Student: The target is the (S)-ureidoglycine aminohydrolase cupin domain-containing protein, or one domain of it: MTKLIRLVPEGSKGLEPCAVVPAEALLPGSAQPVERGAIELSDGETTGGIWEATPYAESFDNYPFHEMAHVISGRVVITPAGGEAQSFGPGDTYLMEKGFTGTFEVTETLRKFYFVAA

The starting minibinder is: SRVGTGIPQMMARELVRQALREAGDPRADRVPEVITPEDLREVIAEYPDSRFVPTLRRILEWMEQ

Folding the sequences together gives this model.
């Protein structure tokens, strides 16, 4: 094992359908997203890979992990509770810190690299 | 969220699968697509020494807040 992984937008073994956003997490009026993803690393404390979702909106309450994400394509608007919305598009990178409360709204089909740490 | 969502839900599913696999439990081949708090409690109770328990417990606490 070389301990080196090249991340590519399509995933090292392609993207697979997934359904990690349950209906009860959706904000009123949101569509159910069509999702795909890949897990490239998962070691018990960290997980990294690719996730893709069609437009939808959800809320997070006290998000359990730090998350770094790099937007490959599409657009997401993230709004902290009590704070101002920020929009992230291709080439943008964000950190969503453990404890985040707010909304997450995909406005154009989003594909991102992500890395989360417990 | 009562069931959890997004990347943490994906992580929960993968860690449950790995915990079961390391324990030699055949349920590793049929882990539900969506992991519930009950699924997490069951794995944590059955395999409390699994190296994945600290993270699974964090996710469980989040789902049940």
């Amino acid at each position: 094992m070389t301990k080196l992984i090249r991340l590519v937008p399509e995933g090292s073994k392609g993207l697979e359908p997934c359904a990690v956003v349950p209906a009860e997490a959706l904000l009123p009026g949101s569509a159910q997203p069509v999702e795909r993803g890949a897990i490239e690393l998962s070691d018990g404390e960290t997980t990294g890979g690719i996730w893709e979702a069609t437009p939808y909106a959800e809320s997070f309450d006290n998000y359990p992990f730090h998350e770094m994400a790099h937007v490959i394509s599409g657009r997401v608007v993230i709004t902290p509770a009590g704070g101002e919305a920020q929009s992230f598009g291709p080439g943008d990178t964000y950190l969503m810190e453990k404890g985040f409360t707010g909304t997450f709204e995909v406005t154009e089909t989003l594909r991102k690299f992500y890395f989360v740490a417990a | 969220s009562r069931v959890g969502t997004g990347i943490p839900q994906m992580m929960a599913r993968e860690l449950v699968r790995q915990a079961l696999r390391e324990a030699g439990d055949p349920r590793a081949d049929r882990v539900p697509e969506v992991i519930t708090p009950e699924d997490l409690r069951e794995v944590i109770a059955e395999y409390p020494d699994s190296r994945f328990v600290p993270t699974l417990r964090r996710i469980l606490e989040w789902m049940e807040q």

How does it sit?

Tutor: Every structure and binding effect here is predicted rather than measured. The binder's first helix lays I7, P8, M10 and M11 on a largely hydrophobic surface that includes target I39, W51, F65 and Y114. Its third helix meets the target loops around G44 and P64.

Student: That is our first reference. Take M10->K, M11->R and Q18->T. M10 rests on target V20, I39 and W51, M11 on target E45 to T47 and F65, and Q18 hydrogen-bonds to target S42's backbone. Keep or toss?

Tutor: Toss; predicted binding worsens greatly. No reliable pose emerges, possibly because two positive charges replace side chains that cover nonpolar surface.

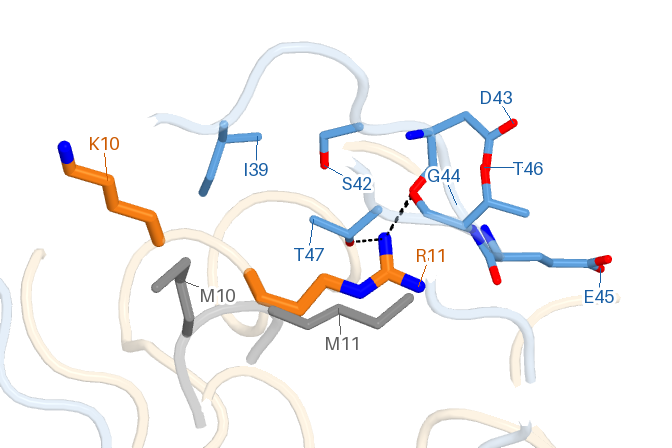
M11->R and M10->K near target I39 and S42 to T47, with old side chains gray, new ones orange and target residues blue. Here and below, any dashes link polar atoms that lie close in one sampled model; the text goes by what most predictions agree on, which may be fewer bonds.

Student: Next come R2->K, L15->V and F52->V. R2 grazes target E24, while L15 and F52 lie against target G44. How would you categorise this design?

Tutor: Affinity-reducing, by prediction. K2 has no steady partner, and both valines scarcely reach G44, suggesting they are too short to cover that loop.

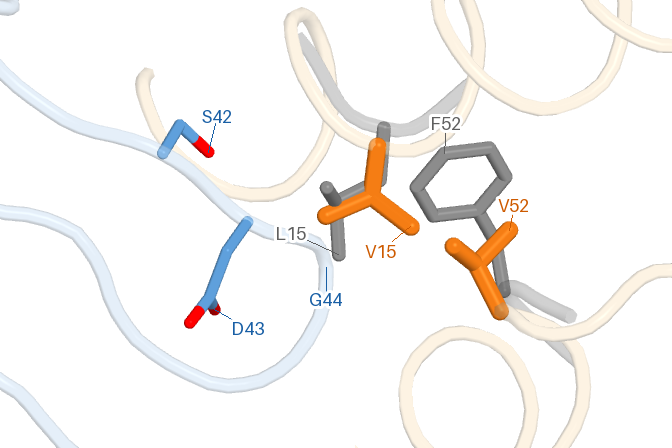
L15->V and F52->V beside target S42, D43 and G44.

Student: T5 touches target P22, A25 and F60 and hydrogen-bonds to E58. Q9 touches target V20, E33 bonds to target A19's backbone, and L40 has no steady contact. Do T5->S, Q9->N, E33->L and L40->I weaken or strengthen the grip?

Tutor: They greatly strengthen the modelled grip, and all four enter the reference. S5 retains the E58 bond, N9 bonds to target C18's backbone, L33 covers target P17 and C18, and I40 stays uninvolved. Binder M10 gains target C18, G37 and A38. A closer fit around C18 may explain it, though no change is isolated.

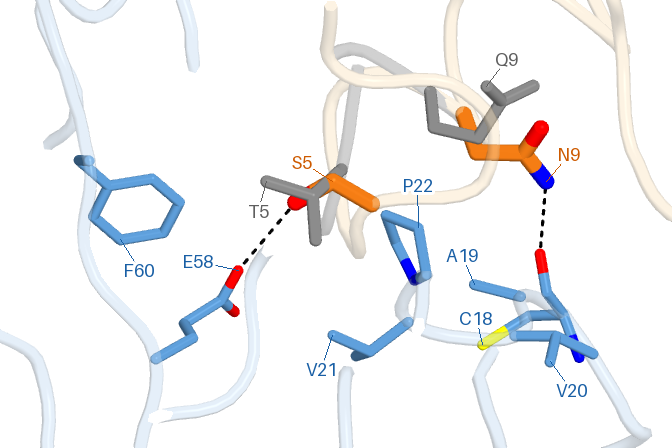
T5->S and Q9->N near target C18 to P22, E58 and F60.

Student: E14 touches target I39, E42 has no steady partner, and W62 meets target Y63 and P64 while bonding to the backbone of D61 and N62. Is E14->D, E42->R and W62->Y a combination worth pursuing?

Tutor: No, it is predicted to bind far worse. D14 adds a bond to target S42, but Y62 lacks the backbone bonds, and binder P8, M10 and M11 lose some packing. The first helix may sit less well.

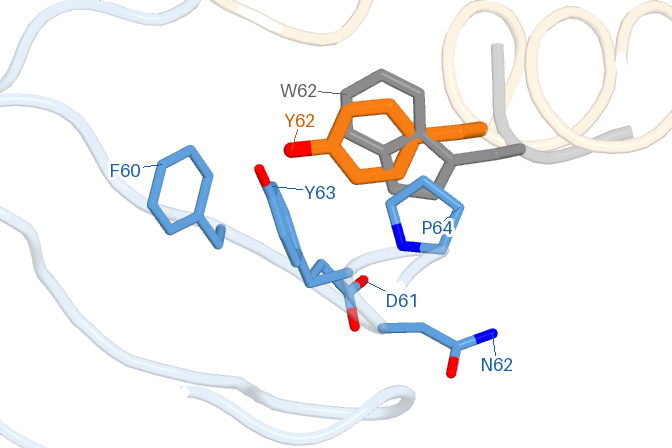
W62->Y beside target F60 to P64.

Student: N9 and L33 hold the target's P17 to A19 stretch, and M11 lies by target T47 and F65. Keep or toss N9->E, M11->E and L33->E?

Tutor: Toss; computed binding falls sharply. E11 hydrogen-bonds to T47, but E9 disengages and E33 only brushes the loop. Glutamate is costly to strip of water, which probably hurts here.

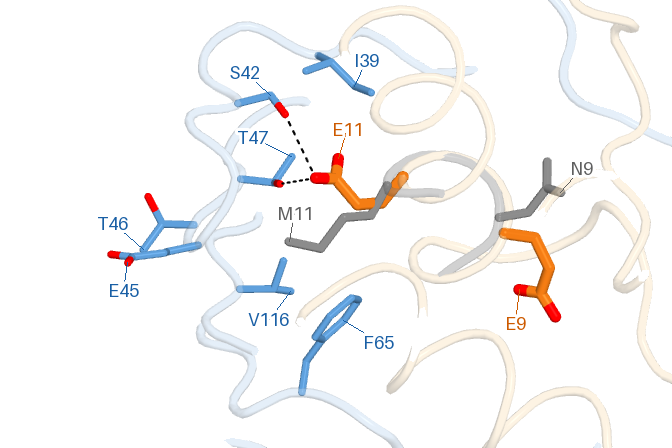
M11->E and N9->E with target E45, T47, F65 and V116.

Student: Categorise M10->F, M11->R and I59->L. M10 touches target C18, G37 to I39 and Y114; M11 and I59 share target F65.

Tutor: Strongly affinity-reducing, as modelled. F10 loses Y114, although R11 bonds to target E45 and T47 and L59 adds target P64. Those gains may not repay fitting a rigid ring and partly burying a charge.

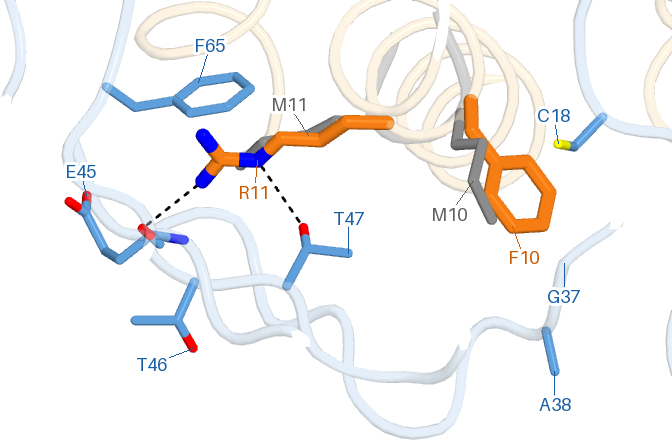
M10->F and M11->R with target C18, G37, A38, T47 and F65.

Student: G4 skims target V20 to P22, F52 covers target G44, and Q65 hydrogen-bonds to target D61 and N62. Do G4->Y, F52->H and Q65->N loosen or tighten the grip?

Tutor: They loosen the predicted grip considerably. Y4 reaches target P64, but H52 hardly meets G44, binder T55 loses its bond there, and N65 lets go. The third helix seems less well anchored.

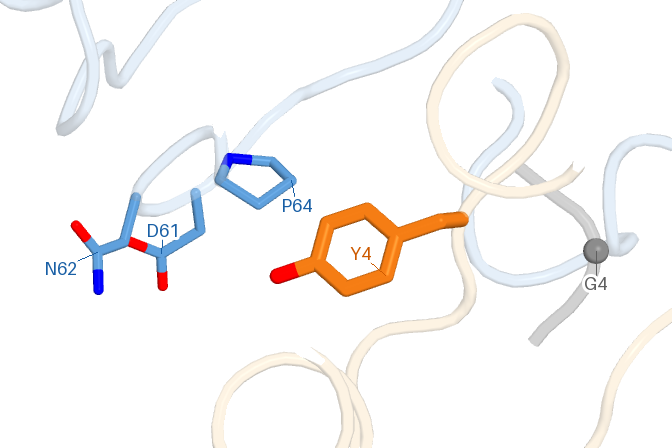
G4->Y near target D61, N62 and P64, with the old binder laid onto the new pose.

Student: What about G4->A, R58->I and W62->Y? G4 skims that same loop, R58 bonds to target A118's backbone but sits near target K98, and W62 bonds to target D61 and N62. Worth pursuing?

Tutor: Yes, it is expected to bind better and becomes the reference. A4 and I58 make only glancing contact, and Y62 rests on target N62 to P64. Removing repulsion with K98 is a plausible reason. Tyrosine also appears in an earlier losing design, so its own contribution is unclear.

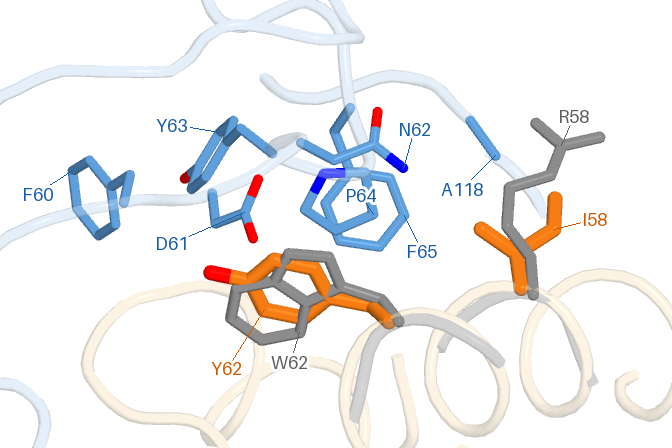
W62->Y and R58->I with target F60 to F65 and A118.

Student: S5 bonds to target E58, G6's backbone bonds to target E35, and Y62 lies along target N62 to P64. Keep or toss S5->T, G6->S and Y62->W?

Tutor: Toss; predicted binding worsens. W62 regains its backbone bonds and S6 bonds to E35 and E58, but T5 loses E58 and binder P8 leaves target F65. The bulkier loop may shift the first helix.

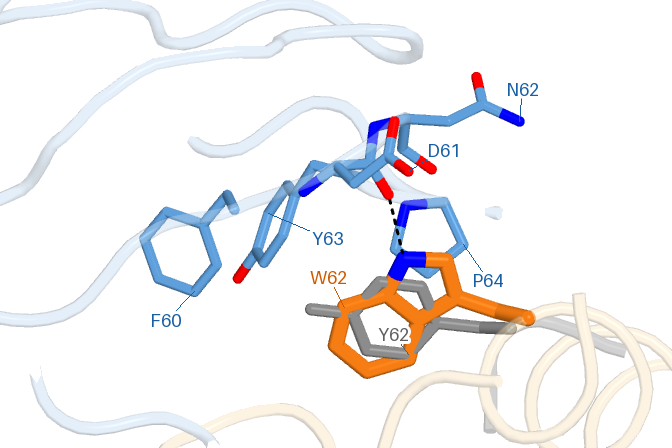
Y62->W beside target F60 to P64.

Student: S1 has no steady contact, L33 covers target P17 and C18, and Y62 spans target N62 to P64. Which category fits S1->N, L33->I and Y62->V?

Tutor: Affinity-reducing, by a large computed margin. N1 stays free and I33 keeps the same partners, but V62 reaches only P64. Losing the broad ring is the likeliest cost.

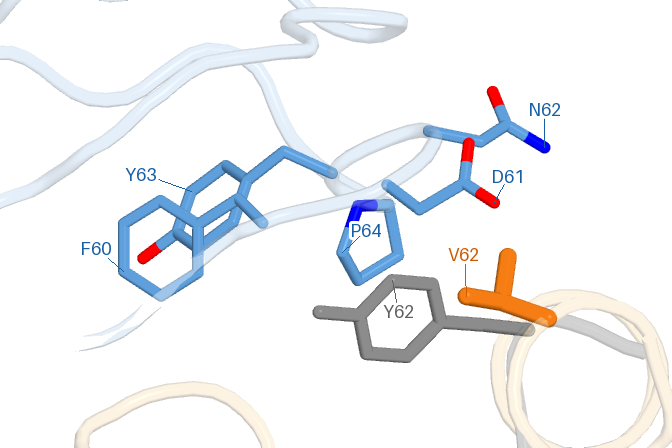
Y62->V beside target F60 to P64.

Student: Consider S1->R, I58->R, Y62->F and Q65->N. S1 is free, I58 grazes target P64, F65 and A118, and Y62 and Q65 hold target D61 to P64. Weaker or stronger?

Tutor: Much weaker, in the prediction. R1 brushes target E24, F62 keeps the ring contacts, and N65 bonds to D61 but loses target N62. R58 is again near target K98, so repulsion may contribute.

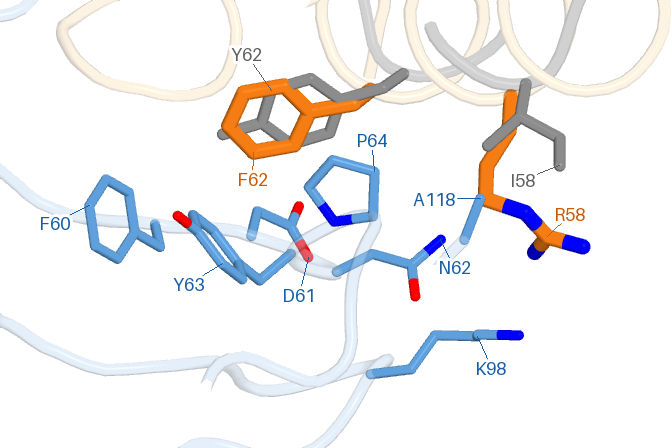
Y62->F and I58->R with target N62 to P64, K98 and A118.

Student: V3 touches target P22, while S5, T55 and Q65 bond to target E58, G44 and the D61 loop, respectively. Are V3->I, S5->T, T55->S and Q65->N worth pursuing?

Tutor: No, modelled binding is worse. I3 and T5 retain their partners, but S55 loses packing against target F65, N65 hardly reaches D61, and binder G6 loses its bond to target E35. The shorter side chains may be responsible.

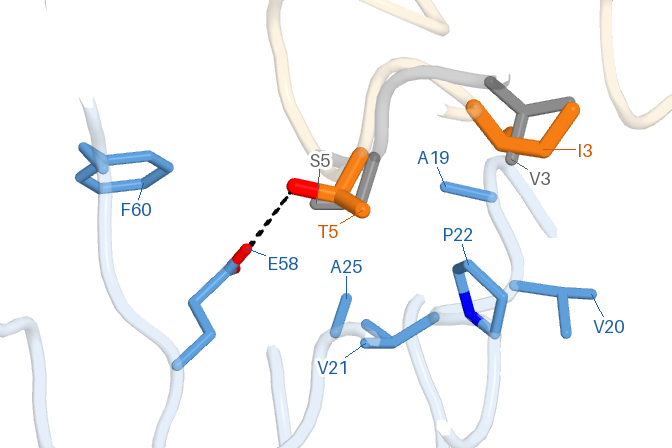
S5->T and V3->I near target V21, P22 and E58.

Student: E14 touches target I39, L33 covers target P17 and C18, and T55 bridges target G44 and F65. Keep or toss E14->I, L33->Y and T55->F?

Tutor: Toss; expected binding drops steeply, with no dependable pose. Phenylalanine cannot make threonine's hydrogen bond and might crowd the site, but that is conjecture.

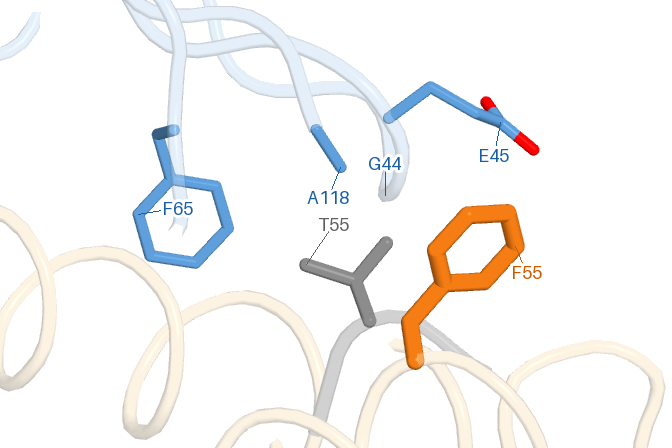
T55->F near target G44, E45, F65 and A118.

Student: Categorise A4->K, I7->L, M10->Q and Q65->F. A4 skims target V20 and P22, I7 sits on target W51, Y114 and V116, M10 lies by target I39, and Q65 bonds to target D61 and N62.

Tutor: Heavily affinity-reducing, by prediction. The placement is too uncertain to read contacts from, though reshaping I7 and making position 10 polar could disrupt the hydrophobic centre.

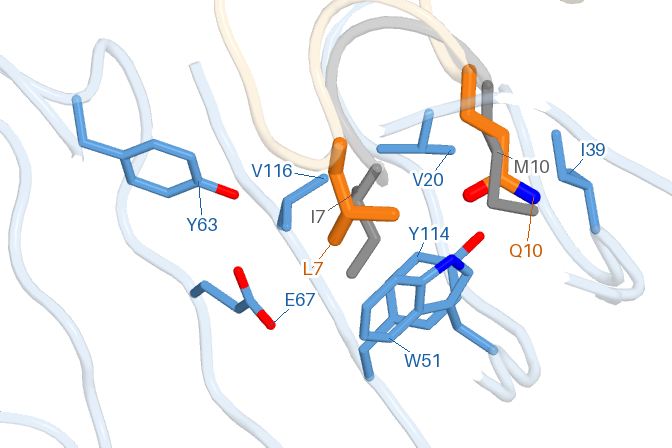
M10->Q and I7->L with target I39, W51, Y114 and V116.

Student: P8 nestles against target Y63 to F65, F52 against target G44, and Y62 against target N62 to P64. Do P8->Y, F52->T and Y62->S weaken or strengthen the hold?

Tutor: They weaken the computed hold severely, leaving no trustworthy pose. Crowding at position 8 and the loss of rings elsewhere are both possible causes.

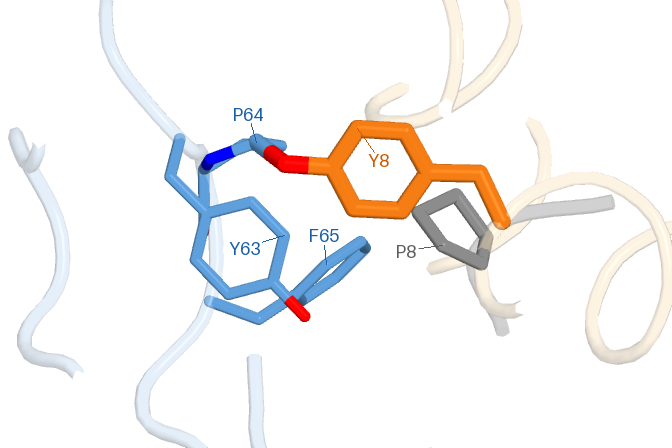
P8->Y beside target Y63, P64 and F65.

Student: V3 touches target P22, S5 bonds to target E58, and Y62 and Q65 hold target D61 to P64. Is a design with V3->I, S5->V, Y62->W and Q65->N worth pursuing?

Tutor: No, predicted binding is far worse. I3 keeps P22, W62 restores its backbone bonds, and binder R2 gains a salt bridge to D61. The hydrogen bonds lost at V5 and N65 probably outweigh those gains.

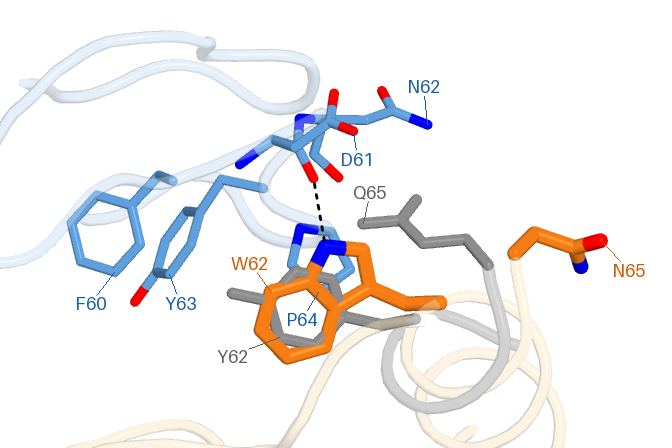
Y62->W and Q65->N beside target F60 to P64.

Student: Which design is best overall?

Tutor: The one carrying G4->A, T5->S, Q9->N, E33->L, L40->I, R58->I and W62->Y. It has a confidently modelled interface and far better predicted binding than the start: SRVASGIPNMMARELVRQALREAGDPRADRVPLVITPEDIREVIAEYPDSRFVPTLRIILEYMEQ

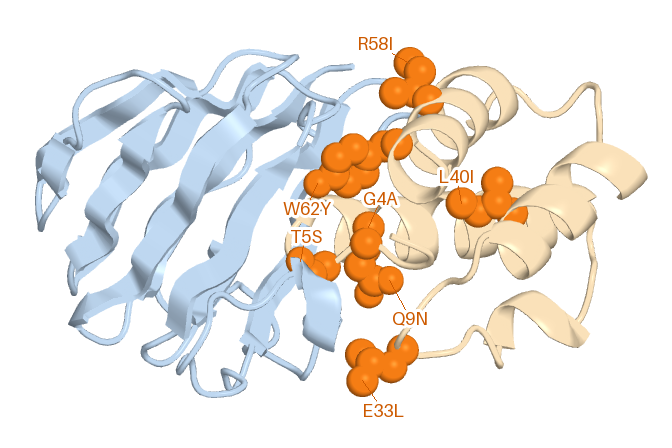
The final complex, with the target pale blue, the binder pale orange and side chains that differ from the start as orange spheres.

Student: What does this target want from a binder?

Tutor: The predictions favor a nonpolar centre of I7, P8, M10 and M11 against target I39, W51, F65, Y114 and V116. Around it, they favor a small hydroxyl at position 5 for target E58, N9 and a hydrophobic L33 for the target's C18 loop, and bulky F52 with hydrogen-bonding T55 for target G44. The target's D61 to P64 loop suits an aromatic ring at binder position 62 and glutamine's reach at 65.

Because the changes come in groups, each preference is an inference. The predictions discourage charge at binder positions 10 and 11, a positive residue near target K98, and shorter side chains at binder positions 52, 62 and 65.